# Antibody edits against ribosomal protein uL29

The target is large ribosomal subunit protein uL29 from Acidobacteriota.

Target sequence: MKLEELKDTKKIREFSLDQLKHEEKELKDQLLKLRFQLVAGQITNHNIIKAYKKGLARVKTVIVEKERSGAQNGK

Starting antibody Fv, with heavy (HC) and light (LC) chains each numbered sequentially: VH: QVQLVQSGAEVKKPGSSVKVSCKAFGGSLSDLFLSWVRQAPGQGLEWMGRIVAFFGYINYAQKFQGRVTLIADKSTNTAYMELSSLRSEDTAVYYCAGGELEGDPISFDIWGQGTMVTVSS VL: DIQMTQSPSSLSASVGDRVTITCRASQGIDDFLAWYQQKPEKAPKSLIYAADSLESGVPSRFSGSGSGTDFTLTISSLQPEDFATYYCQQLYRGLTTFGGGTKVEIK

A model of the two together, with the target as the first chain:
């Protein structure tokens, strides 16, 4: 998922629950890599880390929304 | 919350080496970026180097290059700092300090209690 | 290495005073600056990261500002527990250095 999509909750909601769980894992891995690069001095702009953290938070929020909707529908 | 517990105080002779341990509790050493910082009596803080065990990354301050060795032992969840060719000016409290890799890497928010190393003849 | 010049080296203040401490970097470090509080015989405690972001659990009377080379830590209303030594730290490009410290004493 691109950073522009991560800023837009409406676009995030267009993804399925399975796709969002995959994207959550990919975002966590990307953030870990970026944080290491920052500590190692390979990047000097940590604003991209902040943007990805906010995007991950939005993805997690939408995952919870879809899980609540799925639980209501299935039970 | 990760906690860092360091080994006890040491008294050393000039020319010898010291190895200070820093054991992580409540989390894995592999989830940390970990630095060593020293403070001579009545003086400020001095960064010595960093180890990031997960990535096998070690980075030394130029002043200590060649005298300091940083080690991470994943099996015992313990980091070590070894300083060789000790001099009286190496008398200081030695801290392990850092943070979680999934945290904000622009501060040291986890500190060990410090280990006093006294170098005297 | 990037040198951090911290001022003043010490100051005396009363409870309730506004306290300002400055750090100057020898070159631009963007917002790669942290502030620490240290009490006697204790490890430092992180107060501020990324120049202006307050660490969790740190009172709101602490604030940080600045970018580039000039940075400020402010305590808006000094409390009895704030008498300590304060350090800045730059974390730019994988190397780190500390300022010389500012001792805040009771007047």
């Amino acid at each position: 998922m691109k950073l522009e999509e991560l800023k837009d909750t409406k676009k995030i909601r267009e993804f399925s629950l399975d796709q969002l769980k995959h994207e959550e894992k990919e975002l966590k891995d990307q953030l870990l890599k970026l944080r290491f690069q920052l500590v190692a001095g390979q990047i000097t702009n940590h604003n991209i880390i902040k943007a990805y953290k906010k995007g991950l938070a939005r993805v997690k929020t939408v995952i919870v929304e879809k899980e609540r909707s799925g639980a209501q529908n299935g039970k | 919350q990760v906690q860092l517990v360091q080994s006890g105080a040491e008294v050393k002779k000039p020319g010898s080496s010291v190895k200070v341990s820093c054991k992580a509790f409540g989390g894995s050493l592999s989830d940390l970026f970990l630095s060593w910082v020293r403070q001579a009596p009545g003086q400020g803080l001095e960064w010595m180097g960093r180890i990031v065990a997960f990535f096998g990354y070690i980075n030394y301050a130029q002043k200590f290059q060649g005298r300091v060795t940083l080690i991470a032992d994943k099996s015992t969840n313990t980091a070590y700092m070894e300083l060789s060719s000790l001099r009286s000016e190496d008398t200081a409290v030695y801290y392990c300090a850092g943070g979680e890799l999934e945290g904000d890497p622009i501060s040291f928010d986890i500190w060990g209690q410090g280990t006093m190393v006294t170098v005297s003849s | 290495d990037i040198q951090m010049t911290q001022s003043p080296s010490s100051l005396s203040a009363s409870v309730g005073d506004r306290v300002t401490i400055t750090c100057r970097a020898s070159q631009g470090i963007d917002d790669f600056l942290a502030w620490y509080q240290q009490k006697p015989e204790k490890a430092p405690k992180s107060l501020i990261y990324a120049a202006d972001s307050l660490e969790s659990g740190v009172p709101s009377r602490f604030s940080g500002s600045g970018s580039g080379t000039d940075f400020t830590l402010t305590i808006s209303s000094l409390q009895p527990e704030d008498f300590a030594t304060y350090y800045c730290q730059q974390l730019y490009r994988g190397l780190t250095t500390f300022g010389g410290g500012t001792k805040v004493e009771i007047k």

Every structure here is predicted, and every change in binding is computed from those structures rather than measured.

## Design 1

Q: HC F54 rests against target L32, HC F55 against target L32 and F36, and HC I106 grazes target L38 and H46. Does HC F54I+F55K+I106G make the antibody less effective in predicted binding?

A: Yes, less effective, so the starting antibody remains the working design. The variant cannot be placed reliably on the target. Losing two aromatic rings from a hydrophobic patch is a plausible cause, but the three edits cannot be separated.

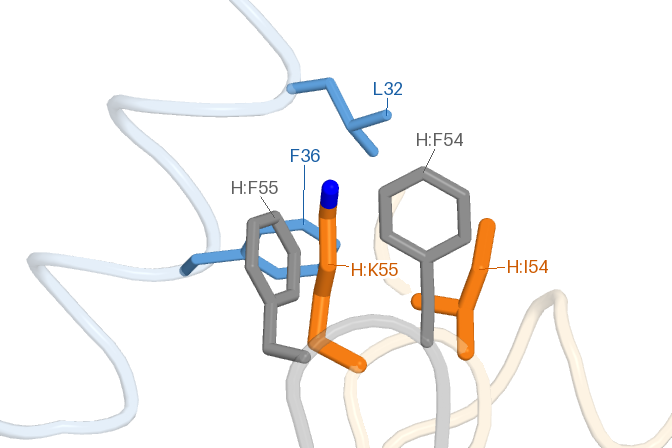
HC F54I+F55K near target L32 and F36, with old side chains in gray, new ones in orange and target residues in blue. Dashes in these pictures mark polar contacts in a single prediction; the text follows the consensus of the predictions, so the two can differ.

## Design 2

Q: HC Y57 lies against target F36 and A40. Would HC Y57I make predicted binding worse or better?

A: Worse, and the edit is dropped. The new contacts are uncertain. Isoleucine is hydrophobic, but it probably lacks the reach and flat face that let tyrosine cover both target residues.

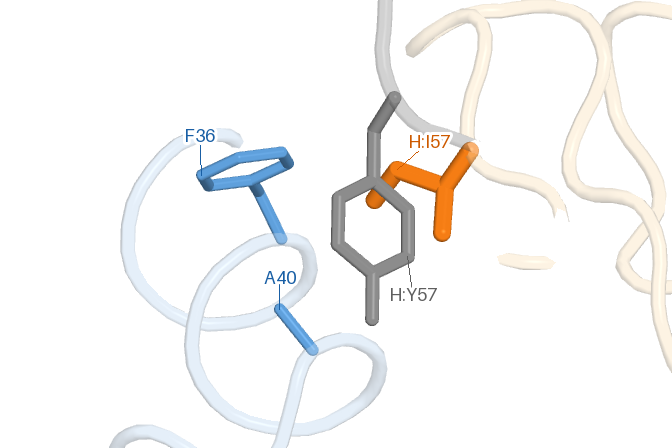
HC Y57I beside target F36 and A40.

## Design 3

Q: HC L101 contacts target L32. Does the HC L101T variant retain less predicted affinity than the working design?

A: No, it is predicted to hold more, and it becomes the working design. HC T101 still meets target L32, while HC F33 gains contact with target F36. The smaller threonine may let neighboring loops settle more closely around the target helix.

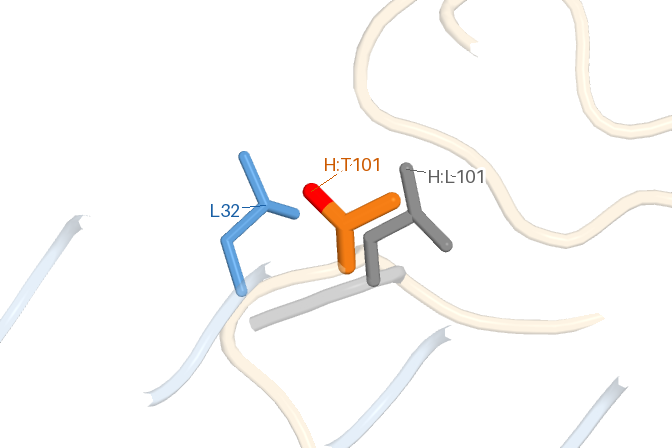
HC L101T beside target L32.

## Design 4

Q: HC F55 spans target L32 and F36. What effect does HC F55K alone have on computed affinity?

A: Computed affinity falls sharply, so phenylalanine stays. The lysine reaches target L32 but no longer F36, and elsewhere LC D31 loses its hydrogen bond to target H46. A flexible, charged side chain seems a poor substitute for a ring on this nonpolar surface.

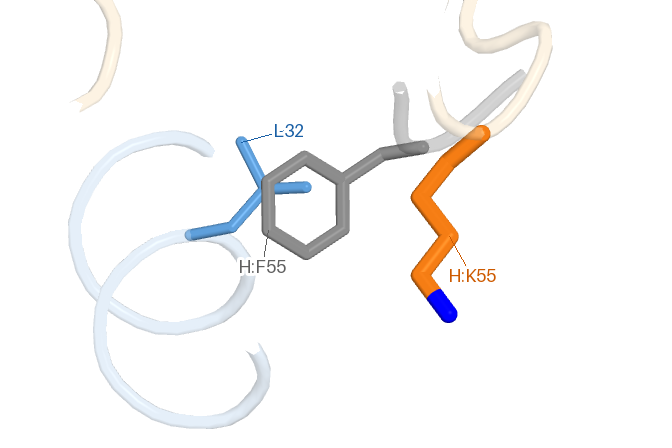
HC F55K beside target L32, with the old binder laid onto the new pose.

## Design 5

Q: HC F33 contacts target R35, F36 and V39. LC Y92 sits against target T44, and LC G94 skims target L38, V39, A40 and G41. In predicted binding, is HC F33E + LC Y92H+G94I an improvement or a regression?

A: A large regression, and none of the edits is kept. No dependable pose emerges. Glutamate may bury a charge against hydrophobic residues, and isoleucine may crowd a spot where glycine fits, but neither idea is tested alone.

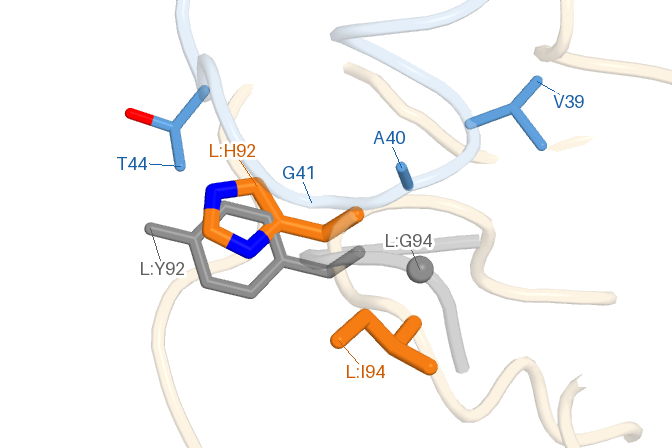
LC Y92H+G94I near target V39, A40, G41 and T44, with the variant laid onto the earlier design's pose.

## Design 6

Q: The ring of HC F55 covers target L32 and F36. Does HC F55D render the antibody less effective in modelled binding?

A: Yes, far less effective, and the working design stands. The variant's position on the target is unclear. Since both aspartate and lysine fare badly, the likely problem is replacing a hydrophobic ring with a charge of either sign.

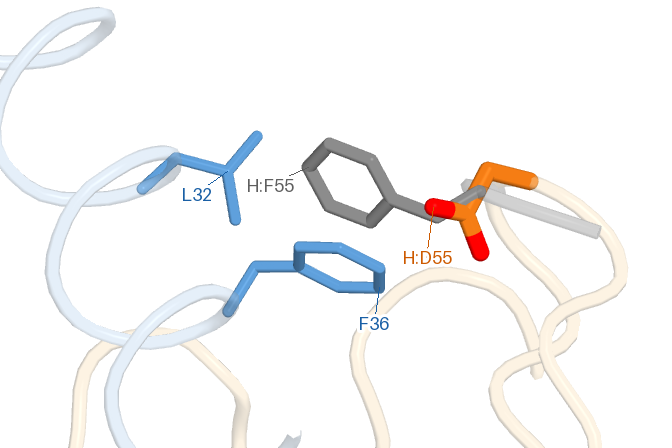
HC F55D beside target L32 and F36.

## Design 7

Q: In the working design, HC I106 leans on target H46. Would HC I106T be expected to make binding worse or better?

A: Neither: predicted binding is about the same, and isoleucine stays. Threonine only brushes target L38 and H46, which suggests that the closer contact made by isoleucine contributes little.

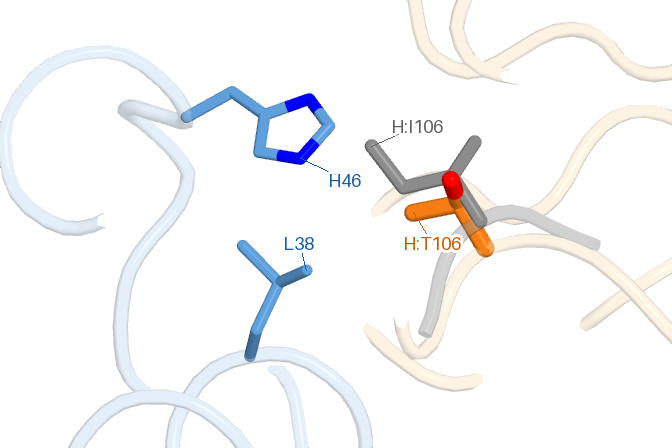
HC I106T near target L38 and H46.

## Design 8

Q: HC F55 touches both target L32 and F36. Does the HC F55I variant retain less computed affinity than the working design?

A: Yes, it is computed to retain less and is set aside. HC I55 contacts only target F36. HC F54 shifts from target L32 to F36, HC T101 gains contact with target F36, and HC Y57 loses it. Isoleucine costs less than either charged replacement, so hydrophobicity probably helps, while bridging both target residues seems to need the larger ring.

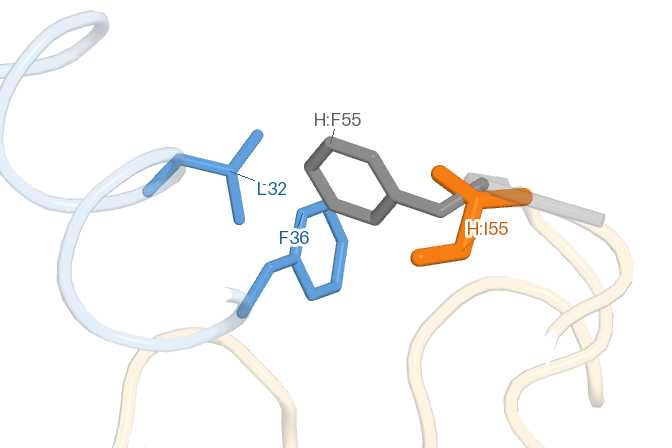
HC F55I beside target L32 and F36.

## Design 9

Q: HC F54 meets target L32, HC F55 meets target L32 and F36, and LC D30 grazes target T44. How does HC F54Y+F55P + LC D30N affect predicted affinity?

A: Predicted affinity drops steeply, and the edits are discarded. The complex is too uncertain to show new contacts. Proline removes the HC F55 ring and may distort its loop, though the other edits could contribute.

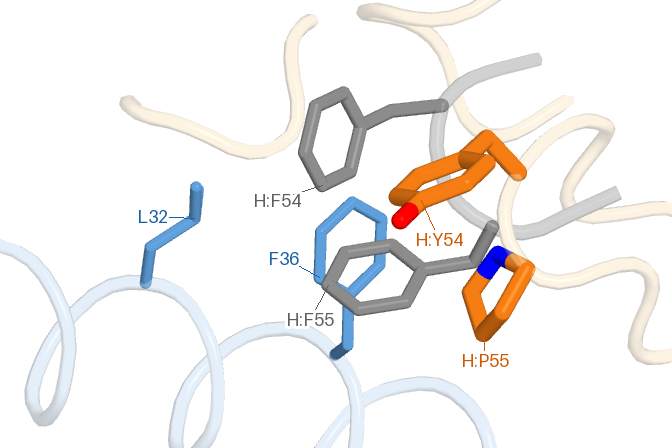
HC F54Y+F55P near target L32 and F36.

## Design 10

Q: LC A50 makes only glancing contact with target H46. In modelled binding, is LC A50T an improvement or a regression?

A: Neither; it performs about on par and is not carried forward. Threonine fits against target H46, and HC D104 gains a hydrogen bond to that histidine. These added contacts do not explain the flat result.

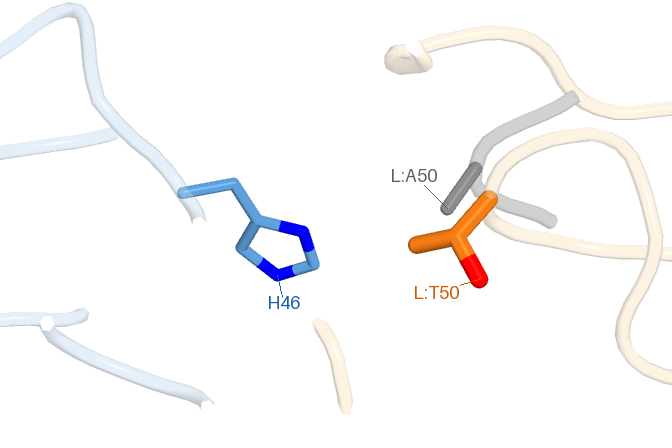
LC A50T beside target H46.

## Design 11

Q: HC F33 contacts target R35, F36 and V39. HC R50 lies against target V39 and hydrogen-bonds to its backbone, and HC Y57 covers target F36 and A40. Is HC F33W+R50T+Y57G predicted to make the antibody less effective at binding?

A: Yes, much less effective, so the working design is unchanged. No trustworthy pose is found. Threonine and glycine probably leave gaps while tryptophan may crowd the helix, but the share of each is unknown.

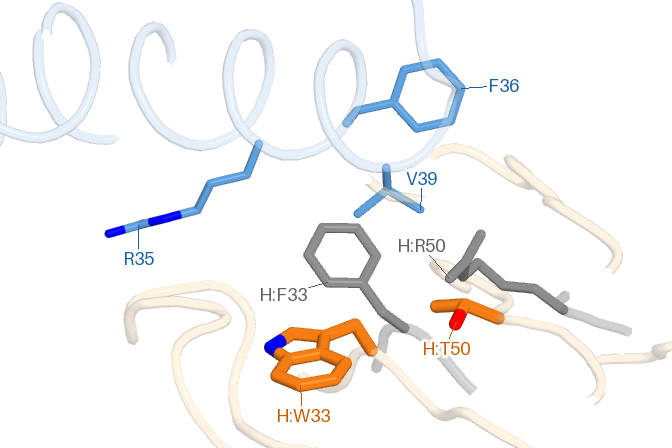
HC F33W+R50T near target R35, F36 and V39.

## Design 12

Q: HC F55 rests on target L32 and F36, HC T101 on target L32, and LC R93 on target T44. Would HC F55K+T101L + LC R93K make computed binding worse or better?

A: Far worse, and it is not adopted. Its contacts cannot be assigned with confidence. The outcome fits earlier single edits, since it repeats HC F55K and undoes HC L101T. It says little about LC R93K.

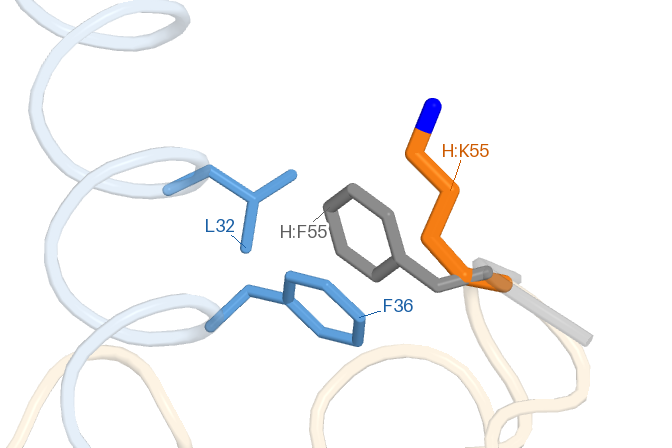
HC F55K beside target L32 and F36.

## Design 13

Q: The backbone of HC E102 hydrogen-bonds to target R35. LC F32 contacts target L38, T44 and H46, and LC Y92 contacts target T44. Does HC E102D + LC F32L+Y92F retain less predicted affinity than the working design?

A: No, it is predicted to hold more, and all three edits enter the working design. HC D102 keeps the backbone bond, LC L32 keeps target L38 and H46 but releases T44, and LC F92 still meets target T44. HC D104 gains a hydrogen bond to target H46.

Slightly smaller side chains may allow a better fit, though no single edit can be credited. The same new bond brings no predicted gain in Design 10, so it is unlikely to be the whole explanation.

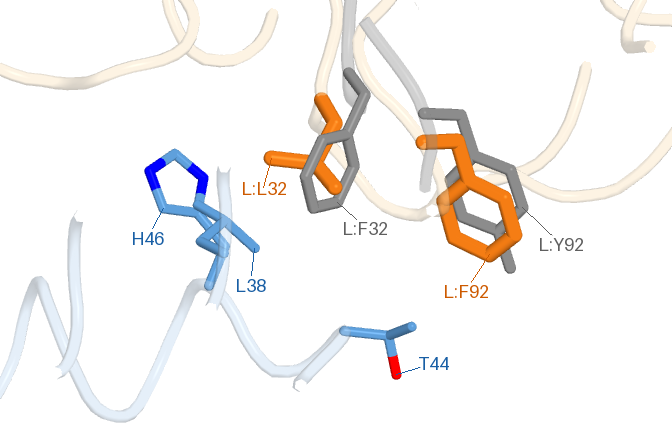
LC F32L+Y92F near target L38, T44 and H46.

## Design 14

Q: HC I106 now only skims target H46. What is the effect of HC I106T on modelled affinity in this setting?

A: There is no discernible effect on modelled affinity, and isoleucine is retained. Threonine touches target H46 just as lightly. As in Design 7, the position appears peripheral.

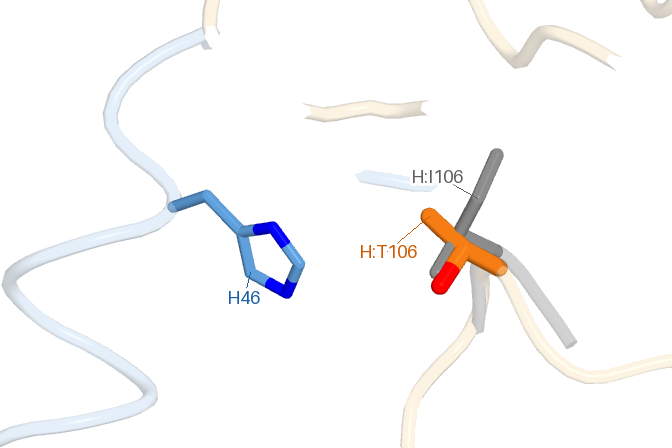
HC I106T near target H46.

## Design 15

Q: The backbone of HC G103 hydrogen-bonds to target R35, and HC D104 hydrogen-bonds to target H46. LC D31 lies against and hydrogen-bonds to target H46, and forms a salt bridge with target K50. In predicted binding, is HC G103V+D104F + LC D31I an improvement or a regression?

A: A large regression, and the edits are left out. The variant has no reliable pose. Nonpolar side chains cannot replace the aspartates' polar interactions, and valine may strain a backbone shape that glycine allows. Any of these could account for the loss.

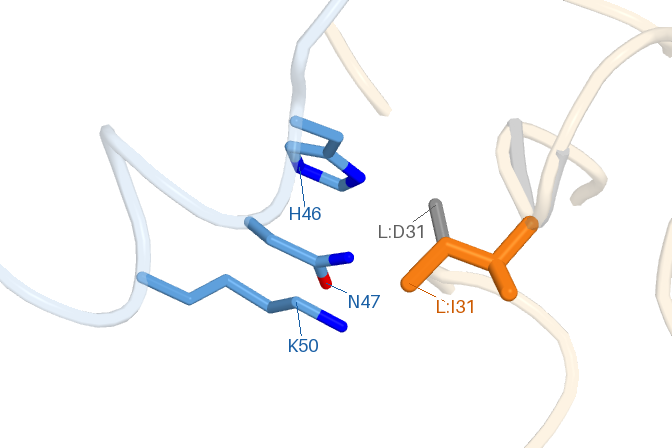
LC D31I near target H46, N47 and K50, with the variant laid onto the earlier design's pose.

## What this target wants

The best overall is Design 13, which carries HC L101T+E102D + LC F32L+Y92F. It is predicted to bind far better than the starting antibody, with moderate confidence in the modelled interface.

Final sequence: VH: QVQLVQSGAEVKKPGSSVKVSCKAFGGSLSDLFLSWVRQAPGQGLEWMGRIVAFFGYINYAQKFQGRVTLIADKSTNTAYMELSSLRSEDTAVYYCAGGETDGDPISFDIWGQGTMVTVSS VL: DIQMTQSPSSLSASVGDRVTITCRASQGIDDLLAWYQQKPEKAPKSLIYAADSLESGVPSRFSGSGSGTDFTLTISSLQPEDFATYYCQQLFRGLTTFGGGTKVEIK

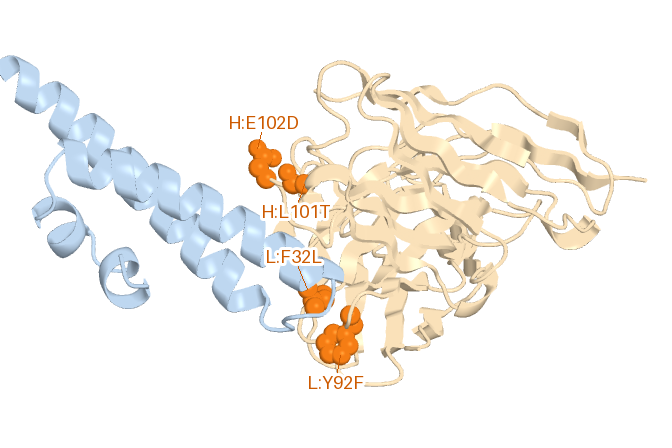
The whole final complex, with the target in pale blue, the binder in pale orange and side chains that differ from the start as orange spheres.

The predictions favor hydrophobic cover over target L32, F36, V39 and A40, supplied largely by HC F33, V52, F54, F55, Y57 and P105. The clearest evidence is for aromatic rings at HC 55 and 57, where isoleucine falls short. Nearby, threonine is favored over leucine at HC 101.

They also favor polar partners for the rest of the site: the backbone of HC D102 and G103 for target R35, HC D104 and LC D31 for target H46, and LC D31 for target K50. Support for these comes from contacts and grouped edits, as it does for LC L32 against target L38 and H46 and LC F92 against target T44. Threonine at HC 106 or LC 50 makes little predicted difference.

Above all, the predictions disfavor a charge at HC 55. They also argue against stripping rings from the hydrophobic patch, or making the polar contacts around target R35, H46 and K50 nonpolar all at once.